# Changing a minibinder against archaeal prefoldin subunit beta

Target, prefoldin subunit beta from Archaea: MLSKMESEETQKKIAQLQSLEQNLQNFLMQKQTFQSQLIEIENALDEIEKSSGNVYKIVGSVMISSKKDDIKKDLNDKKEIVSLRISNLEKQEEKIKDKASKLQKEVLSEVGADRGEDA

Starting minibinder: MTAEEARREIRRLLEEMADAGDERGIDNVVGPDPDDGSSPAEYLAQLRRFAAEFRRRLAEFDREERRRRQ

Folding the sequences together gives this model.
Amino acid sequence: MLSKMESEETQKKIAQLQSLEQNLQNFLMQKQTFQSQLIEIENALDEIEKSSGNVYKIVGSVMISSKKDDIKKDLNDKKEIVSLRISNLEKQEEKIKDKASKLQKEVLSEVGADRGEDA
Amino acid sequence: MTAEEARREIRRLLEEMADAGDERGIDNVVGPDPDDGSSPAEYLAQLRRFAAEFRRRLAEFDREERRRRQ
Repeated sequence: MLSKMESEETQKKIAQLQSLEQNLQNFLMQKQTFQSQLIEIENALDEIEKSSGNVYKIVGSVMISSKKDDIKKDLNDKKEIVSLRISNLEKQEEKIKDKASKLQKEVLSEVGADRGEDA
Repeated sequence: MTAEEARREIRRLLEEMADAGDERGIDNVVGPDPDDGSSPAEYLAQLRRFAAEFRRRLAEFDREERRRRQ
């Protein structure tokens, strides 16, 4: 009969929980970055929609002109890519949450079973 | 290639890399940031290059794991 209180397997599960939590934090931070980009893109699209005809902006001392439709296409393309990356991160977040929940139940059961026998 | 086809392939590759990492205990696989002004087709090309490098690193990872078990 193997002791669960001292098993290397239980200790590895606890370390894995800590790693999963760190990875979840990293995904949440990356998602916040993409969501900020999405807001910036949507604001830019709103500003372009208010303009009529060509759009002009000054970068340094150089005036850049572009067709409204071309800029809208570029922004919508970027919006689509950012949205796909957010969707992928959300799927990975759910997988990590499910993994962590299952692993946490295993660890608690292993520790709780040992304690219950001691009582 | 249409934008819809590119988007579908982008989704597939992102998921494939995430799954390949997960099989090896690498839970933080995220695709590269798109270059400014990238179309879906341009991002897909970038993502394919990233995925090829990722596969090479996974093959090396697998070889190291086999070596450690000997």

Every structure and binding outcome here comes from computation rather than experiment.

## Step 1: Pro40Leu

What does leucine do in place of proline in the binder's second helix?

Result: Pro40Leu is predicted to bind more tightly. Proline touches only target Asp77, while leucine also reaches Ile81, probably covering more nonpolar surface. This design becomes the parent, the best so far, on which the next change is made.

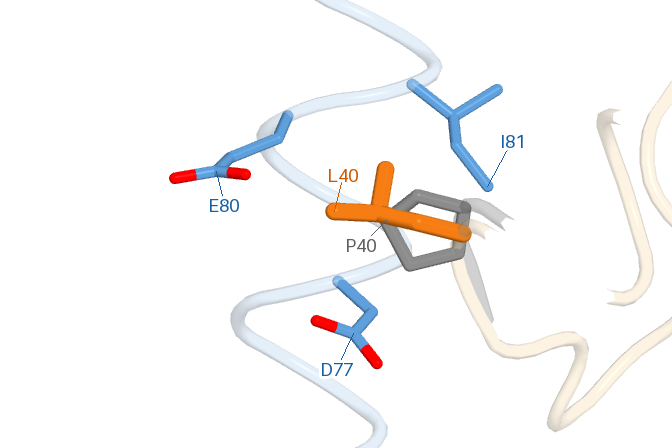
Pro40Leu beside target Asp77, Glu80 and Ile81, with the old side chain gray, the new one orange and target residues blue. Dashes in these pictures mark polar contacts in a single prediction; a bond that most other predictions lack is treated as absent in the text.

## Step 2: Glu42Asp

Does shortening an acidic side chain in that helix matter?

Result: Glu42Asp leaves predicted binding about the same, so the parent stays. Neither residue makes a lasting target contact, although binder Leu40 loses touch with target Asp77.

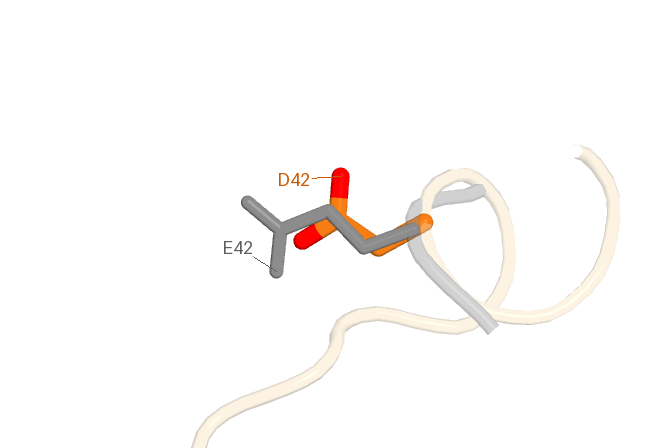
Glu42Asp, with no target residue near enough to draw.

## Step 3: Asn28Ala/Gly31Ile

What if one side chain in the binder's loop shrinks while another grows?

Result: Asn28Ala/Gly31Ile is a large predicted loss and is dropped. In the parent, Asn28 rests against target Phe27, and Gly31 has a backbone hydrogen bond with target Arg85. The variant cannot be placed reliably on the target, and neither change can be blamed alone.

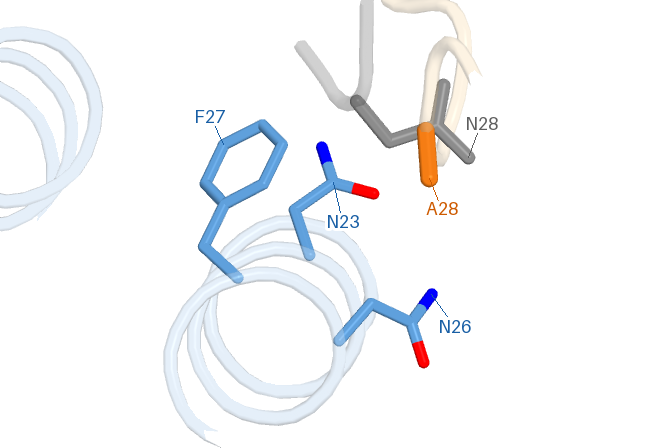
Asn28Ala near target Asn23, Asn26 and Phe27.

## Step 4: Gly31Trp

How does tryptophan fare in place of the loop's glycine?

Result: Gly31Trp is predicted to bind far more weakly and is discarded. Tryptophan leans on target Arg85, but the backbone hydrogen bond to it disappears. Binder Val29 also loses its bond to target Gln92, and binder Val30 its contact with target Phe27, suggesting that the bulky ring displaces the loop.

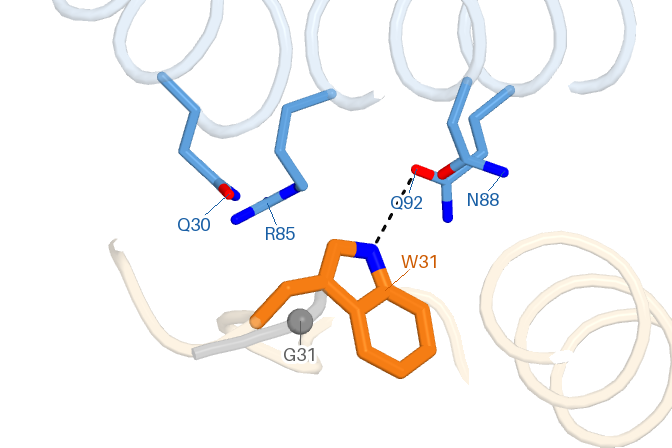
Gly31Trp among target Gln30, Arg85, Asn88 and Gln92.

## Step 5: Asp27Gln/Asn28Thr

What follows from exchanging two neighboring polar loop residues for others?

Result: Asp27Gln/Asn28Thr is a much poorer predicted binder, so the parent stands. The parent's Asp27 touches target Leu20 and forms a salt bridge with Lys99, while its Asn28 meets target Phe27. The variant has no dependable modelled position, leaving the cause unresolved.

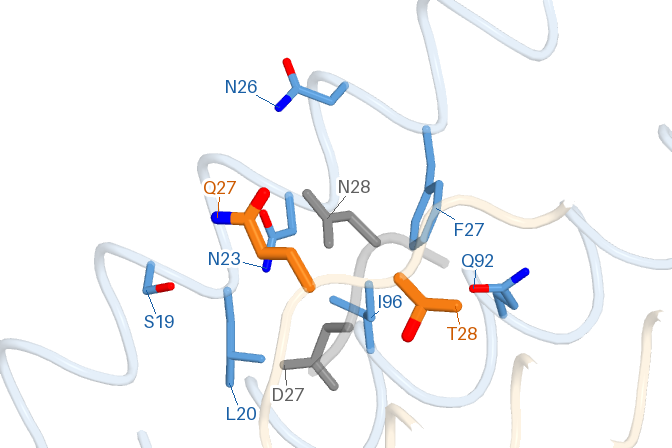
Asp27Gln/Asn28Thr laid onto the parent's pose, near target Leu20, Asn23, Phe27, Gln92 and Ile96.

## Step 6: Asp27Trp/Asp33Tyr

What happens when two loop aspartates become aromatic?

Result: Asp27Trp/Asp33Tyr is predicted to weaken binding greatly and is set aside. The changes remove the acids that pair with target Lys99 and Arg85, respectively. That may contribute, but no trustworthy complex emerges and the two effects cannot be separated.

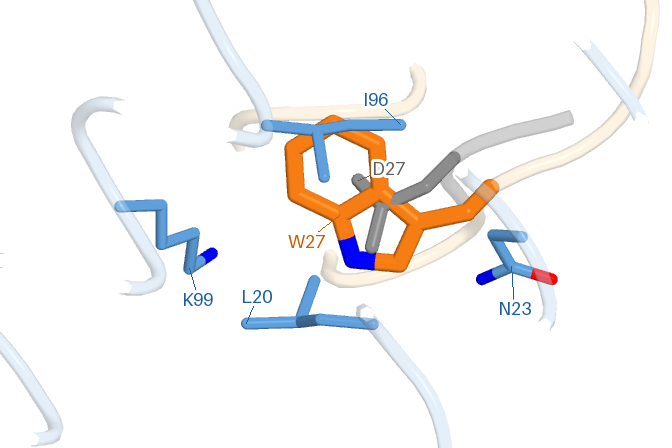
Asp27Trp near target Leu20, Asn23, Ile96 and Lys99.

## Step 7: Pro34Trp

How does a larger ring at loop position 34 compare?

Result: Pro34Trp brings a large predicted loss and is not kept. Tryptophan retains proline's contact with target Ile81 and adds Lys78. Elsewhere the loop gains hydrogen bonds to target Asn23 and Arg85, while binder Val30 leaves target Phe27. These contacts do not explain the loss, though proline's stiffness may matter.

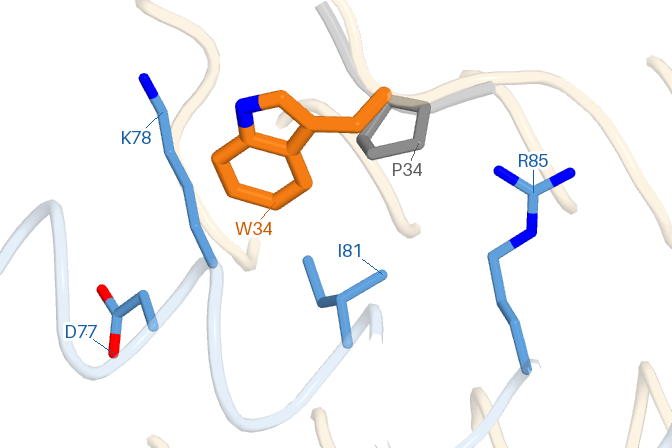
Pro34Trp beside target Asp77, Lys78, Ile81 and Arg85.

## Step 8: Tyr43Phe

What does removing a hydroxyl from the second helix do?

Result: Tyr43Phe is predicted to bind far more weakly, so tyrosine stays. It lies against target Ile81, whereas the variant finds no reliable placement. Phenylalanine keeps the ring, so the hydroxyl presumably has a role that this contact does not reveal.

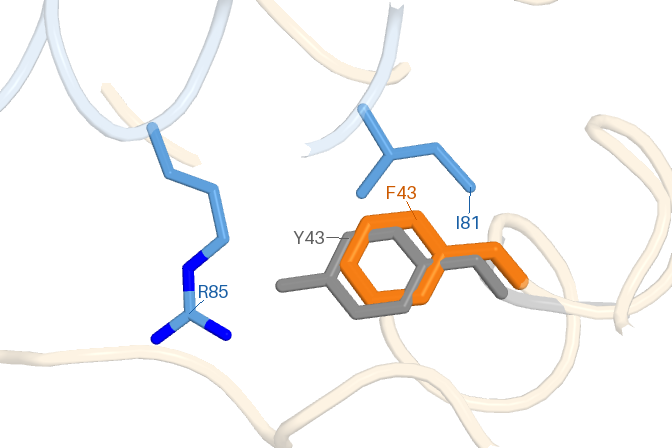
Tyr43Phe beside target Ile81 and Arg85.

## Step 9: Arg7Ala

What if an arginine in the binder's first helix is cut back to alanine?

Result: Arg7Ala is a predicted gain and joins Pro40Leu in the parent. Arginine contacts target Glu80 and Leu84, forming a salt bridge with the former, while alanine only grazes them. Binder Leu14 now reaches target Leu84, and the loop gains hydrogen bonds to target Asn23 and Gln92 but loses its Lys99 salt bridge and a Phe27 contact. The smaller residue may let the helix settle differently.

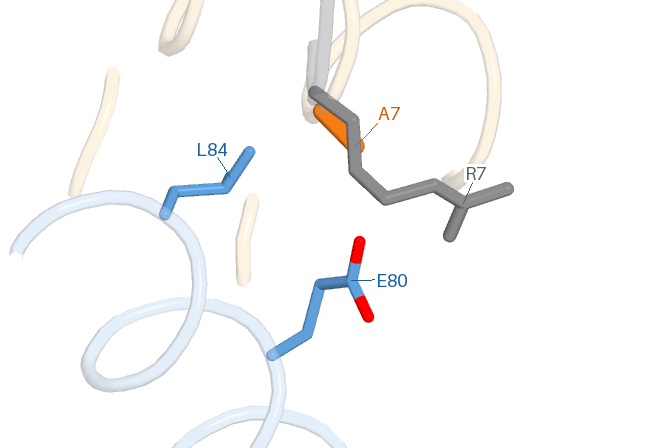
Arg7Ala beside target Glu80 and Leu84.

## Step 10: Val29Ile

Does an extra carbon at loop position 29 matter?

Result: Predicted binding holds about level with Val29Ile, which is not adopted. Both residues bond to target Asn88 and Gln92 through the backbone, probably leaving the extra carbon little to do.

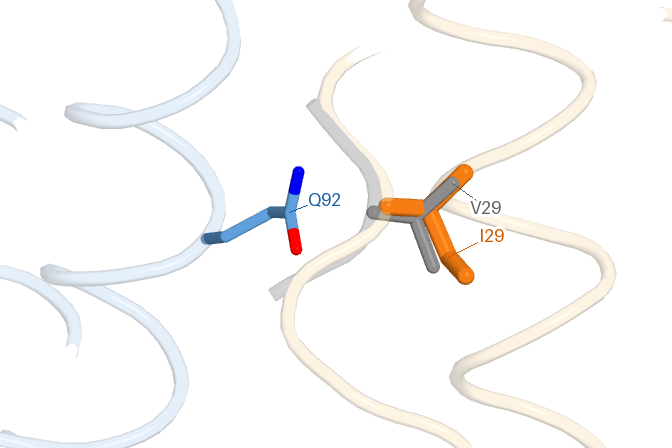
Val29Ile beside target Gln92.

## Step 11: Asn28Ser

How does a shorter polar residue serve at loop position 28?

Result: Asn28Ser is a comparable predicted binder, and the parent remains. Serine preserves the contact with target Phe27 and the backbone bond to Gln92. Its added hydrogen bond to target Gln30 brings no evident benefit.

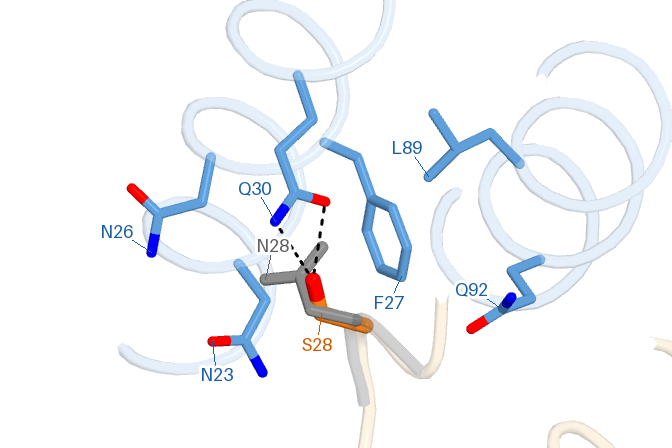
Asn28Ser with nearby target residues including Phe27, Gln30 and Gln92.

## Step 12: Asp22Ser/Gly31Pro

What do serine in the first helix and proline in the loop do together?

Result: Asp22Ser/Gly31Pro is predicted to strengthen binding, and both changes enter the parent. Ser22 replaces a salt bridge to target Lys99 with hydrogen bonding. Pro31 nestles against target Arg85 and, unlike tryptophan, keeps the backbone bond. Elsewhere the binder gains contact with target Glu80 and Leu20, its Leu14 bonds to target Asn88, and some loop hydrogen bonds vanish. Proline may steady the loop, but neither change is tested alone.

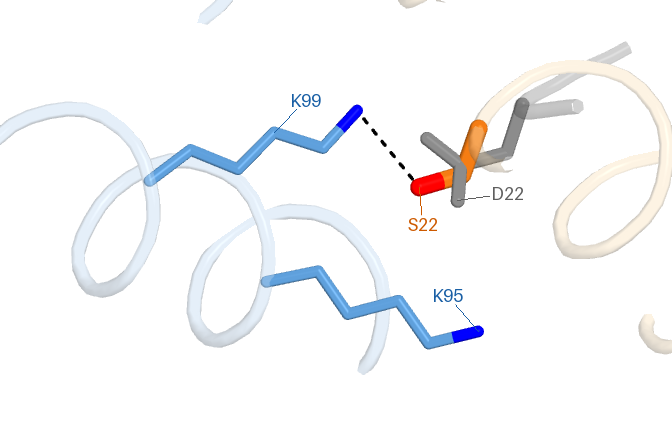
Asp22Ser near target Lys95 and Lys99.

## Step 13: Leu40Pro

What does restoring proline at position 40 do in this parent?

Result: Leu40Pro is a poorer predicted binder, so leucine stays. Leucine now spans target Asp77, Glu80 and Ile81, while proline reaches only Asp77, again suggesting that broader coverage helps.

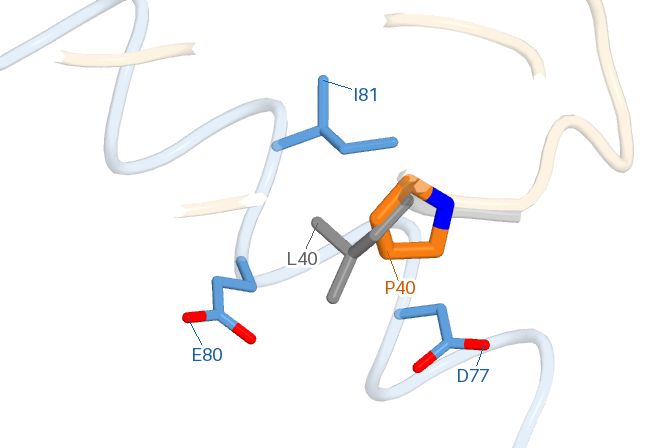
Leu40Pro beside target Asp77, Glu80 and Ile81.

## Step 14: Val30His

How does a polar ring compare with valine in the loop?

Result: Val30His makes little predicted difference and is not carried forward. Valine touches target Gln30, whereas histidine hydrogen-bonds to it and meets Phe27. The cost of shielding a polar ring from water may offset these contacts.

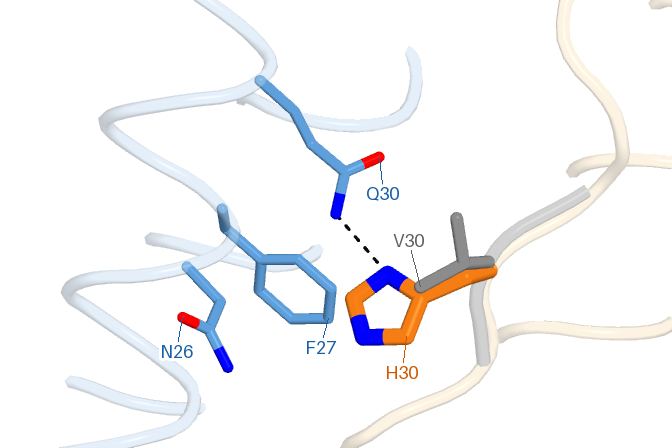
Val30His near target Asn26, Phe27 and Gln30.

## Step 15: Pro32Leu

What if leucine replaces the proline at loop position 32?

Result: A large predicted loss follows Pro32Leu, so proline remains. Its backbone bond to target Arg85 gives way to a glancing contact. Binder Leu14 and Tyr43 also lose their links to that arginine, and binder Asp36 its salt bridge to target Lys78. New contacts with target Lys91 and Gln92 do not compensate. Proline probably holds the loop in shape.

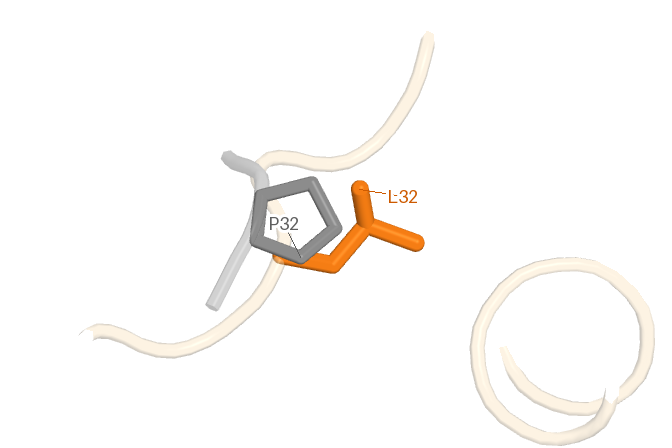
Pro32Leu, with no target residue close enough to show.

## Step 16: Asp19Val

How does a nonpolar residue fare in place of this first-helix acid?

Result: Asp19Val is predicted to bind more weakly and is dropped. Aspartate forms a salt bridge with target Lys95, which valine hardly reaches. Binder Glu15 switches from target Lys91 to Lys95, suggesting that one acid cannot serve both lysines.

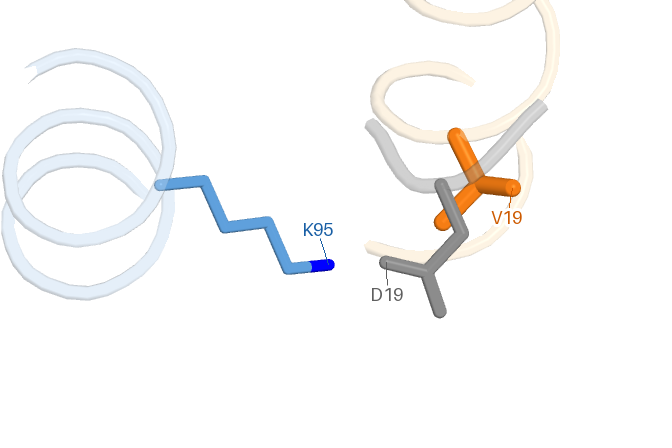
Asp19Val beside target Lys95.

## Step 17: Asp27Phe

What does an aromatic residue at loop position 27 do on its own?

Result: Asp27Phe is predicted to bind about as tightly as the parent, which stays. Phenylalanine contacts target Leu20, Asn23, Phe27, Ile96 and Lys99, but gives up aspartate's backbone bond to Asn23 and salt bridge to Lys99. Binder Ser22 also releases that lysine. Wider packing seems to balance the lost polar contacts.

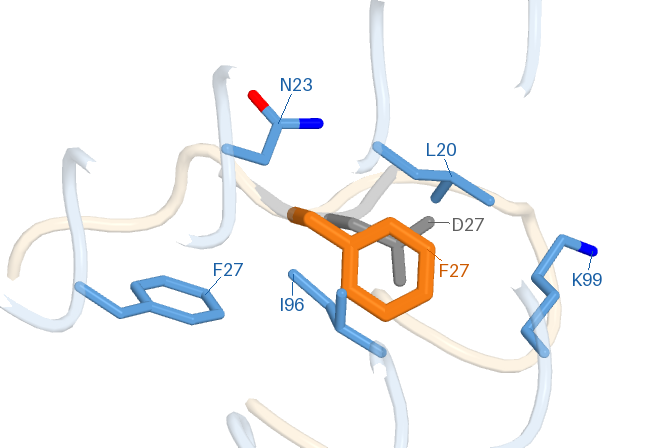
Asp27Phe among target Leu20, Asn23, Phe27, Ile96 and Lys99.

## Final design: Arg7Ala/Asp22Ser/Gly31Pro/Pro40Leu

The best design, reached in step 12, is predicted to bind far more tightly than the start, and its interface is modelled with confidence.

Final sequence: MTAEEAAREIRRLLEEMADAGSERGIDNVVPPDPDDGSSLAEYLAQLRRFAAEFRRRLAEFDREERRRRQ

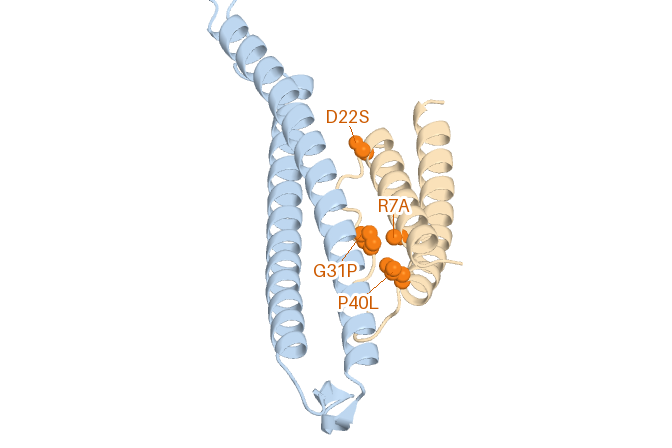
The whole final complex, with the target pale blue, the binder pale orange and side chains that differ from the start as orange spheres.

## What this target wants from a binder

The predictions favor nonpolar cover for target Ile81 and Leu84. Binder Pro34, Leu40 and Tyr43 surround the first, and binder Ile10 and Leu14 meet the second. Nearby, at binder position 7, small alanine is preferred to arginine.

The target's lysines take acidic or polar partners in the model. Binder Glu15, Asp19 and Asp36 pair with target Lys91, Lys95 and Lys78, respectively, though of these only Asp19 is tested. Binder Ser22 and Asp27 share target Lys99.

Around target Arg85, the predictions favor backbone hydrogen bonds from binder Pro31 and Pro32, supported by the binder's Asp33 charge and Tyr43 hydroxyl. Binder positions 27 to 30 each tolerate a single substitution, but added contacts there bring no predicted gain.

The predictions argue against tryptophan at binder position 31 or 34, leucine at 32, phenylalanine at 43, valine at 19 and proline at 40. They also disfavor the paired changes tried wholly within the loop, which suggests that preserving its shape matters more than adding contacts.